The binder covered a surface of the DNA repair protein RecO, from the Patescibacteria group, made mostly of strands and bordered by loops and a little helix. The binder was a helical miniprotein of 69 residues. All structures and effects described here came from computer prediction and may not reflect real binding.

Target sequence: MVERSFICQAVVLKRTSIGETDRVVTLLSQEYGKFAAVAKGVRKLSSTKRALIEPGNIIKAYCVKTKSWPLLTQASLVDDTAHARESLSQIKQLHQLLEILDQLFVELELDRELFNLILTTRSLILDQRSSISFIRQHLEQIIASLGYQSATQAGFENLTDYITSLTNRKIHSFEYLTPKA

Starting binder: SEARKQYFIDLLVERFSKELAGATPEQRQEVREVLGEYLNPVAAFNGPNYGAEDIDPDIAEALIMDVLN

A model of the two together, with the target as the first chain:
């Protein structure tokens, strides 16, 4: 009786294998914030479906709610990460952004401006002409939009250390975007 | 469209008849409703003439088992 399906545009933050053929995909959307969904049989499917849930992609996600995680029943690609695949440093920057987003966000609707800032920050990383300092400024704007002090005001020289202090979770990616001074 | 959706719901219910053997009438109706909600985006994504090849039986099974559990 109750409508179970929903659609959103989301950034793929990470994926984890479950069972023999499935994955849990963590998505960041404007409408629902950060949430997990199950992608059934994606390890058995063509590279096209597997490629849709690559970390960093923006997808249009079609989901059906269950008693646990929603099922990701369909997806279409909005934007891929092909730009970053030509540069190891951009790949590392992208994965660091995704890990930061995974740590900072919860399942709560985002302001449109905040979601757009996240998408812009991703785009800057994918653009080879953007400086690390400019990308870092955008990361700090994201943190500020969540209501936190800047890293400097909180007494941190390194943004990664600051984010760790906010979340009590270690950042595992290379510190390319947030190098120590 | 609607007739095609009901046709595929009927086929999926038949395919998973063993799983549904102990289902209540209420659970069977819920299964049909959720399968319909799955098939709506299948039709939207693949067009009104979609076929069995566009329907993922692993997704259908997962939805059926969610209703039954």
């Amino acid at each position: 009786m109750v409508e179970r399906s929903f659609i959103c545009q989301a950034v793929v933050l990470k994926r984890t294998s479950i069972g023999e053929t499935d994955r849990v995909v963590t998505l960041l959307s404007q409408e629902y914030g950060k949430f997990a969904a199950v992608a059934k049989g994606v390890r058995k499917l063509s590279s096209t479906k597997r490629a849709l849930i690559e970390p960093g992609n923006i997808i249009k996600a079609y989901c059906v709610k269950t008693k646990s995680w929603p099922l990701l029943t369909q997806a279409s690609l909005v934007d891929d990460t092909a730009h970053a695949r030509e540069s190891l440093s951009q790949i590392k920057q992208l994965h660091q952004l995704l890990e930061i987003l995974d740590q900072l966000f919860v399942e709560l609707e985002l302001d449109r401006e905040l979601f757009n800032l996240i998408l812009t920050t991703r785009s800057l990383i994918l653009d080879q002409r953007s400086s690390i300092s400019f990308i870092r400024q955008h990361l700090e704007q994201i943190i500020a939009s969540l209501g936190y002090q800047s890293a400097t005001q909180a007494g941190f020289e390194n943004l990664t250390d600051y984010i760790t202090s906010l979340t009590n979770r270690k950042i595992h990616s290379f510190e390319y975007l947030t190098p120590k001074a | 469209s609607e007739a095609r959706k009901q046709y595929f719901i009927d086929l999926l219910v038949e395919r998973f008849s063993k799983e549904l053997a102990g289902a209540t009438p209420e659970q069977r109706q819920e299964v049909r409703e959720v399968l319909g909600e799955y098939l709506n985006p299948v039709a939207a994504f693949n067009g009104p003439n979609y076929g069995a090849e566009d329907i993922d039986p692993d997704i259908a099974e997962a939805l059926i088992m969610d209703v039954l559990n």

The target's strands presented Tyr62, Val64, Leu71, Thr73 and Gln74, with positively charged Arg4, Lys40, Lys44 and Lys67 around them. The binder met this surface with its second and third helices. Each variant was made from the current lead, the best design up to that point, and compared with it. Replacements always refer to binder residues.

## Variant 1

For the Glu37Pro/Phe45Met variant, predicted affinity fell far below that of the starting design. Glu37 had hydrogen-bonded to the target's Arg4 and Ser5, while Phe45 had rested on its Gln74. Proline cannot make those side-chain bonds and tends to distort a helix, a possible cause, although the variant could not be placed reliably on the target.

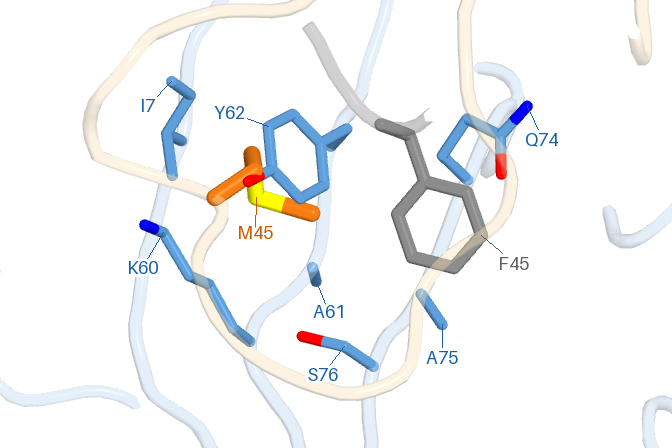
Phe45Met laid onto the earlier pose near target Tyr62, Gln74 and Ser76, with the old side chain gray, the new one orange and target residues blue. Only one of the repeated predictions is pictured each time, with dashes for its possible hydrogen bonds; a bond that most other predictions lack is treated as absent in the text.

## Variant 2

Val42Tyr/Val67Asp probably bound far more loosely, by prediction. Val42 had only grazed the target's Gln74, and Val67 its Arg4 and Lys67. No dependable bound arrangement emerged, and such light contacts did not explain the loss.

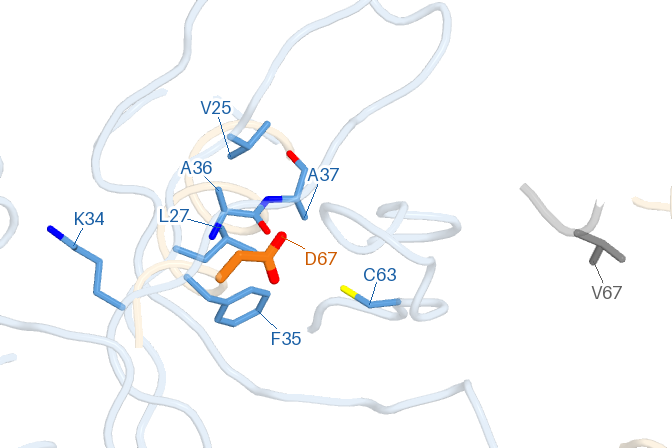
Val67Asp laid onto the earlier pose, with target Val25, Leu27, Phe35 and Cys63.

## Variant 3

For Ile9Thr/Ala62Val, the computed verdict on binding was favorable, and the variant became the current lead. Position 9, in the first helix, made no lasting target contact before or after. Val62 lay against the target's Lys40 and Leu71, as alanine had, and its larger nonpolar side chain plausibly filled that space better, though neither replacement was tested alone.

Elsewhere, the binder's Tyr38, Pro41 and Ala44 gained contacts with the target's Val64, Ser5 and Tyr62, respectively. The binder's Ile59 left target Lys40, and its Asp66 lost a salt bridge to target Arg4.

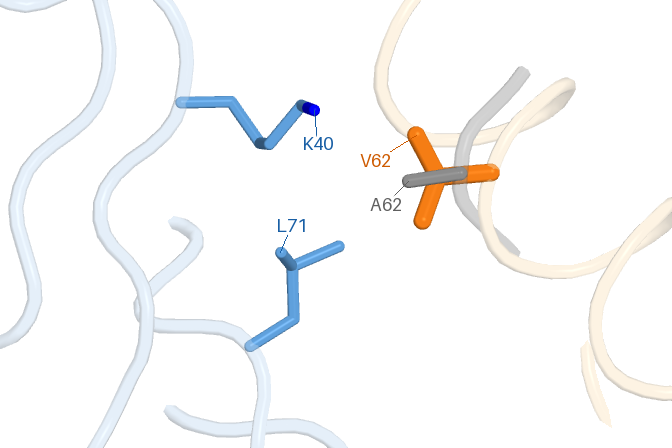
Ala62Val with target Lys40 and Leu71.

## Variant 4

With Leu11Tyr/Pro48Glu, the complex was expected to form less readily, so the lead was kept. Neither position, one in the first helix and one in a loop, steadily touched the target in either design. The contacts offered no explanation.

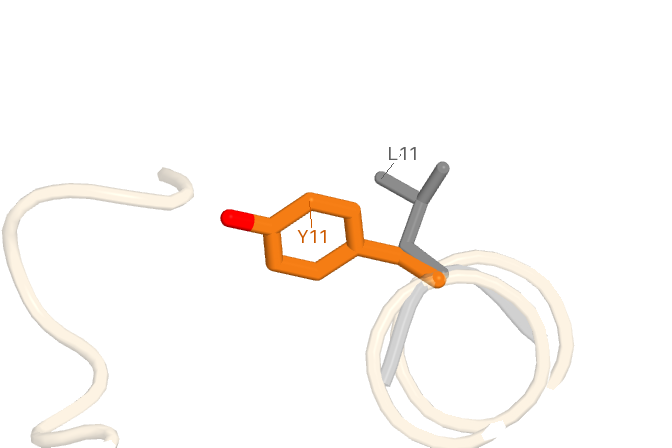
Leu11Tyr, with no target residue close enough to be drawn.

## Variant 5

The main point about Phe45Thr/Asp66Asn was that it weakened the modelled interaction. Phe45 had spanned the target's Tyr62, Gln74 and Ser76; the smaller threonine hydrogen-bonded to Gln74 but lost Ser76. Asp66 had pressed against the target's Thr66 and Lys67, hydrogen-bonding to the latter through both side chain and backbone. Asparagine retained only the Thr66 contact and the bond to the Lys67 backbone. Losing the ring or the negative charge may have outweighed salt bridges gained elsewhere.

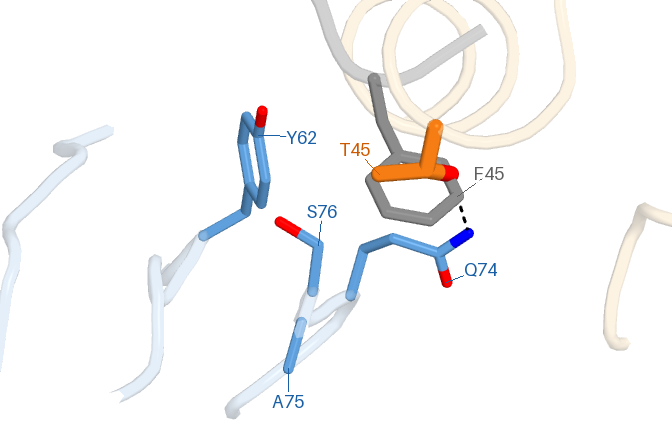
Phe45Thr with target Tyr62, Gln74, Ala75 and Ser76.

## Variant 6

As a result of Glu33Arg/Asp54Glu, predicted affinity decreased. Glu33 had made no steady contact, whereas arginine reached the target's Met1 and the backbone of Val2. It also brought positive charge near the target's Arg4, which may have offset those gains. Position 54 still only brushed the target's Gln74, and the three contacts gained in variant 3 disappeared.

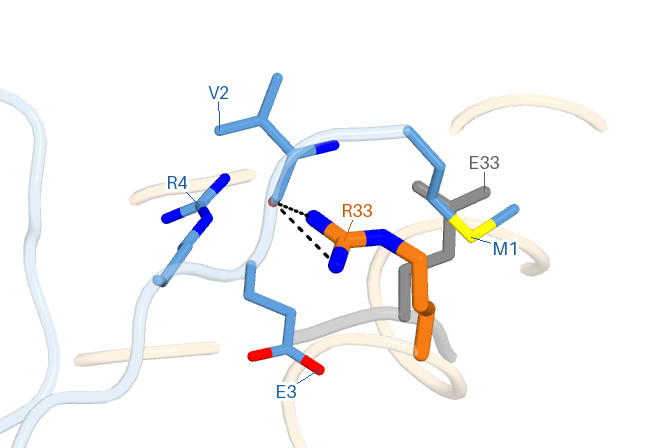
Glu33Arg with target Met1, Val2, Glu3 and Arg4.

## Variant 7

For Val42Ile/Asp66Ala, computed affinity fell steeply. Position 42 had scarcely met the target, but alanine at 66 removed the carboxylate that bonded to the backbone of the target's Lys67. That seemed the likelier cause, though the variant's placement was too uncertain to tell.

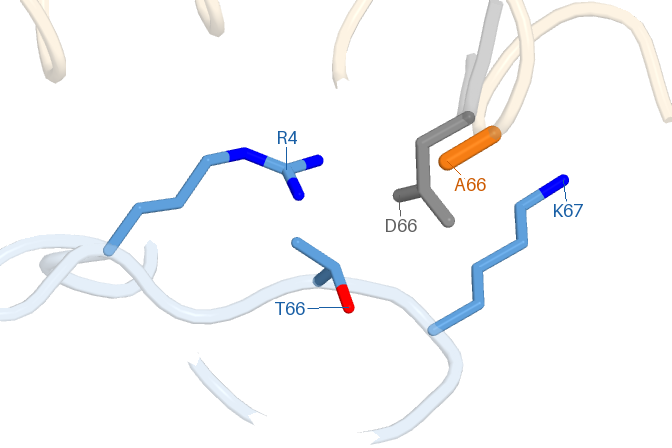
Asp66Ala with target Arg4, Thr66 and Lys67.

## Variant 8

Glu37Lys/Leu63Gln was flagged by the prediction as probably far looser than the current lead, and no trustworthy complex emerged. Glu37 had sat near the like-charged Glu3 of the target, but it had also hydrogen-bonded to Arg4 and Ser5, a role lysine would fill poorly. Leu63 had covered the target's nonpolar Val64 and Leu71, an unlikely home for polar glutamine. Either change could have been responsible.

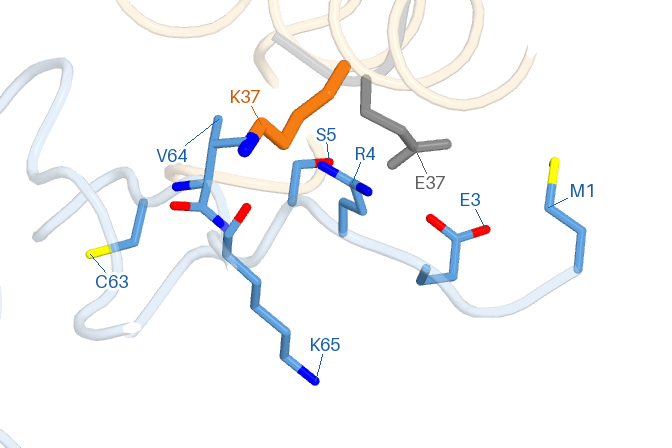
Glu37Lys laid onto the earlier pose, with target Glu3, Arg4 and Ser5.

## Variant 9

For Pro41Thr/Pro48Glu, the predicted verdict was strongly favorable, and this variant became the current lead. Pro41, within the second helix, had leaned on the target's Ser5 and Tyr62. Threonine kept the Tyr62 contact and added a hydrogen bond to the target's Thr73; removing proline may also have steadied the helix. The binder's Glu37 now packed against target Ser5 but lost its bond to the Arg4 backbone, and its Tyr38 left target Val64.

Glu48 stayed clear of the target and had also appeared in the less favorable variant 4. Thr41 was therefore the likelier contributor, although it was not tested alone.

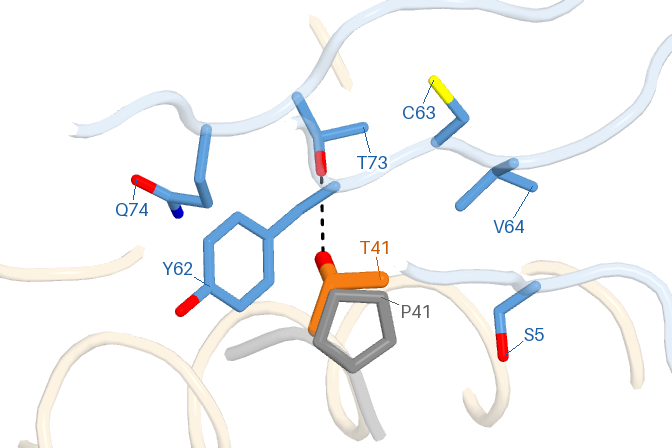
Pro41Thr with target Ser5, Tyr62, Thr73 and Gln74.

## Variant 10

After Glu33Leu/Asp66Pro, the complex was expected to form far less readily. Leu33 settled against the target's Met1, which glutamate had only skimmed. Pro66, however, kept just a backbone hydrogen bond to the target's Lys67, losing aspartate's side-chain bond and packing, and may have strained the third helix. Several contacts along the second helix also vanished.

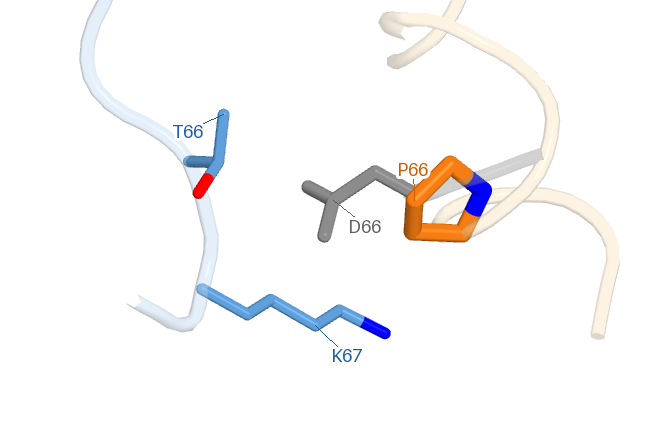
Asp66Pro with target Thr66 and Lys67.

## Variant 11

Glu30Ser/Ala44Ser weakened the predicted interaction. Glu30 had formed a salt bridge with the target's Arg4, which the short, neutral serine hardly reached. Ser44 still lay against the target's Tyr62, as alanine had. The missing charge pair was the most evident explanation, though a more polar residue at 44 may have contributed.

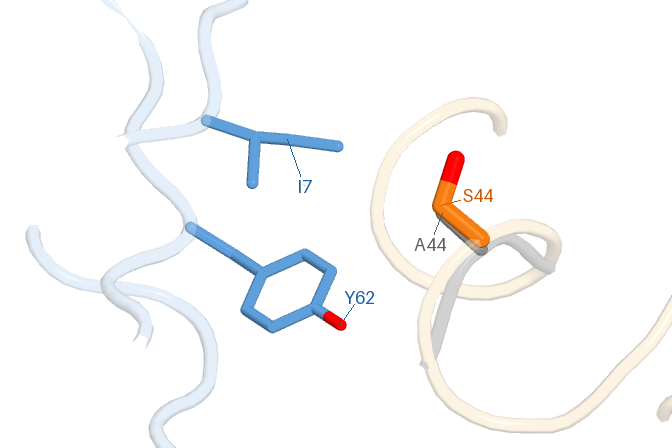
Ala44Ser with target Ile7 and Tyr62.

## Variant 12

With Ile59Ala/Asp66Ser, modelled affinity decreased. Ile59 had packed against the target's Leu71 and Thr73, whereas alanine only grazed Leu71. Ser66 held none of aspartate's contacts with the target's Thr66 and Lys67. Shortening both side chains apparently loosened the third helix's hold.

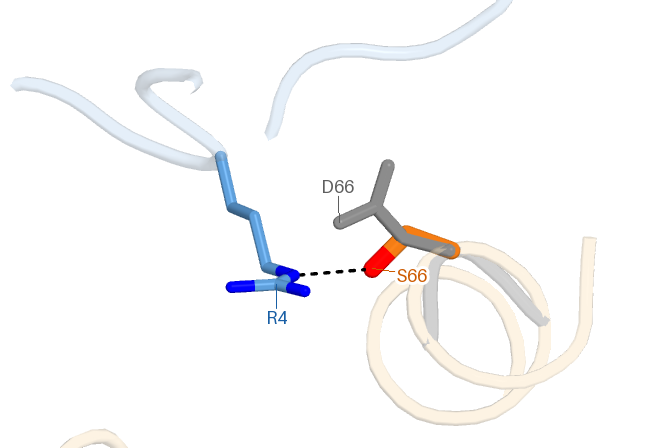
Asp66Ser, with the old binder laid onto the new pose, and target Arg4.

## Variant 13

For Phe45Met/Asp66Ala, predicted affinity dropped far below the current lead's. Met45 reached the target's Tyr62 and Gln74 but not Ser76, and Ala66 touched only the target's Thr66. The binder's Val67 gained a backbone bond to target Lys67, and its Thr41 a bond to target Gln74, but these seemingly could not replace the ring and the carboxylate.

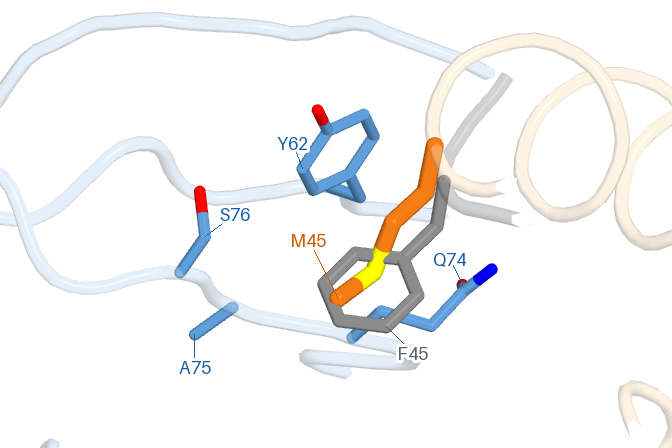
Phe45Met with target Tyr62, Gln74, Ala75 and Ser76.

## Variant 14

Phe45Arg/Ile59Val was computed to be probably looser than the current lead. Arg45 preserved phenylalanine's contacts and added a hydrogen bond to the backbone of the target's Ala75, while the binder's Thr41 and Asn46 gained bonds to target Gln74. Val59 kept the target's Thr73 but lost Leu71. The extra hydrogen bonds perhaps failed to repay the loss of nonpolar surface.

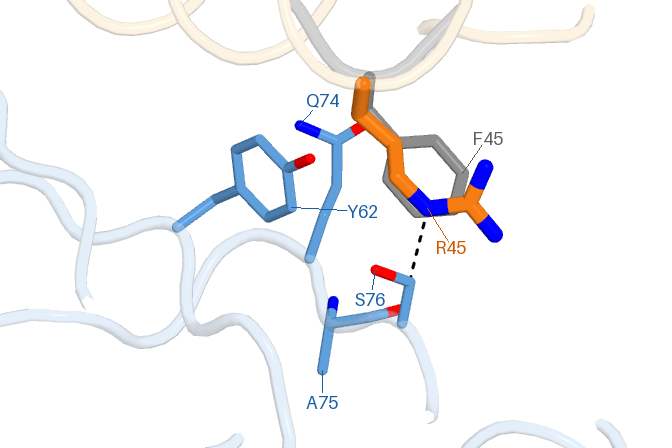
Phe45Arg with target Tyr62, Gln74, Ala75 and Ser76.

## Variant 15

For Glu33Gln/Phe45Arg, the modelled verdict was unfavorable. Gln33 lost only a faint touch on the target's Met1. Arg45 again bonded to the target's Ala75, with the same neighboring bonds to Gln74, but missed Ser76. Since position 33 contributed so little contact, this suggested that a flat ring suited the site better than a flexible, charged chain.

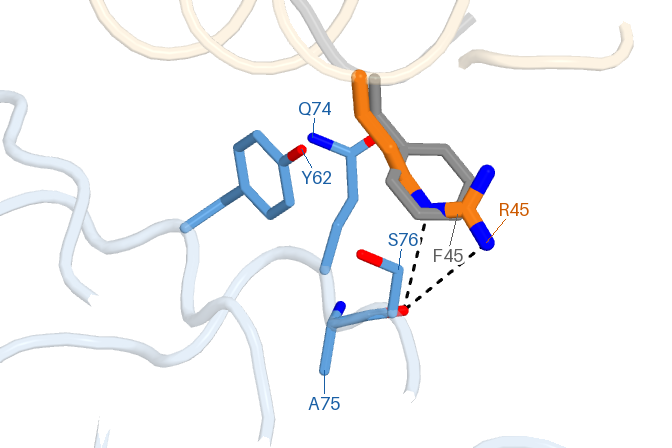
Phe45Arg beside target Tyr62, Gln74, Ala75 and Ser76.

## Variant 16

With Thr41Gly/Asp54Glu, the complex was predicted to form much less readily. Gly41 lost threonine's hydrogen bond to the target's Thr73 and barely met Tyr62 and Gln74, while Glu54 lost its slight contact with Gln74. The binder's Phe45 picked up target Lys60 and Ala75, and its Ala44 left target Tyr62. Glycine, which lacks a side chain and favors helices poorly, may have let the second helix slip.

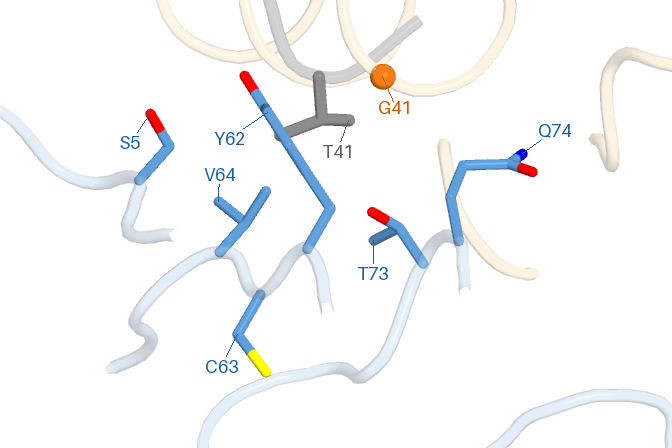
Thr41Gly with target Ser5, Tyr62, Thr73 and Gln74.

## Variant 17

Ile59His/Leu63Ala greatly weakened the computed interaction. His59 retained contact with the target's Leu71 and Thr73, and also packed against and hydrogen-bonded to Lys40. Ala63, however, no longer reached the target's Val64 or Leu71. Uncovering that nonpolar patch was a plausible cause, consistent with variant 8, although histidine may have shared the blame.

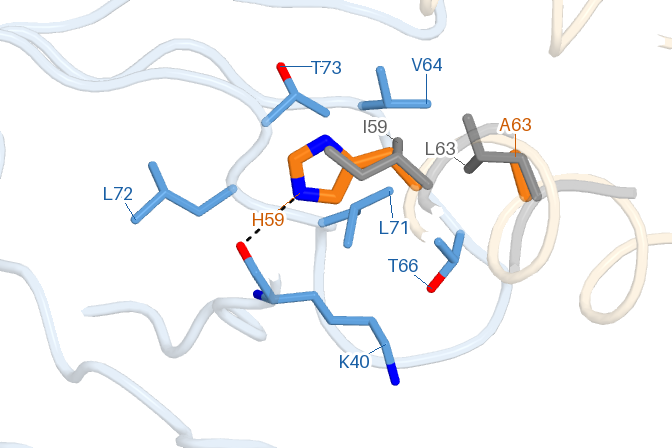
Ile59His/Leu63Ala with target Lys40, Val64, Leu71 and Thr73.

## Variant 18

As a result of Ala44Leu/Phe45Leu, expected affinity decreased sharply. Ala44 had rested on the target's Tyr62, yet the larger leucine only brushed Tyr62 and Ile7, suggesting a poorer fit. Leu45 kept the target's Tyr62 and Gln74 but lost Ser76, so nonpolar character alone may not have matched the ring's reach.

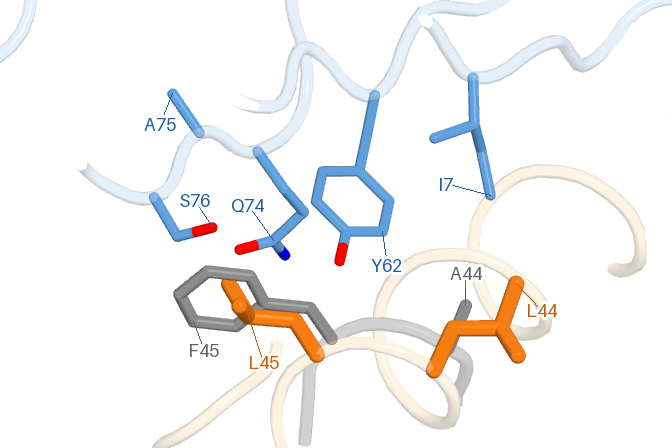
Ala44Leu/Phe45Leu with target Ile7, Tyr62, Gln74 and Ser76.

## The final design and the target's preferences

The best design overall was variant 9, carrying Ile9Thr/Pro41Thr/Pro48Glu/Ala62Val. It was predicted to bind far better than the starting design, with a confidently modelled interface.

Final binder: SEARKQYFTDLLVERFSKELAGATPEQRQEVREVLGEYLNTVAAFNGENYGAEDIDPDIAEVLIMDVLN

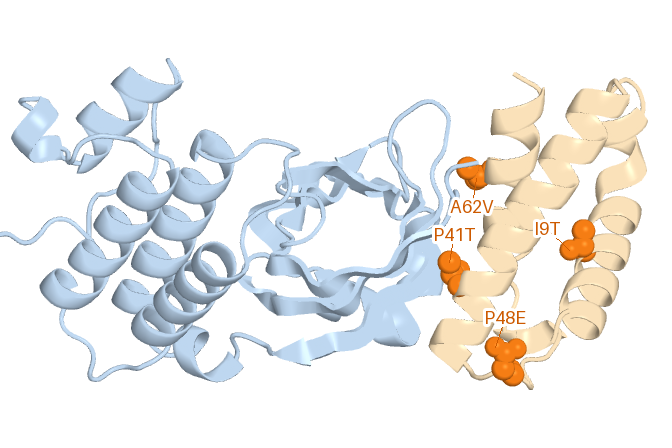
The whole final complex, with the target pale blue, the binder pale orange and side chains that differ from the start as orange spheres.

Because replacements came in pairs, the preferences of single positions remained inferences. On the binder's second helix, the predictions favored threonine at 41 to hydrogen-bond with target Thr73, a small alanine at 44 against target Tyr62, and phenylalanine at 45 across target Tyr62, Gln74 and Ser76. On the third helix, they favored branched nonpolar side chains, Ile59, Val62 and Leu63, gathered around target Leu71.

Around this center, they favored acidic binder residues: Glu30 paired with target Arg4, Glu37 bonded to target Ser5, and Asp66 bonded to the backbone of target Lys67. The binder's Asp56 and Asp58 also formed salt bridges with target Lys44, but were never varied.

The predictions argued against proline or glycine at the helical contact positions, positive charge near target Arg4, smaller side chains at binder positions 59 and 63, and giving up Phe45 or Asp66, even in exchange for new hydrogen bonds.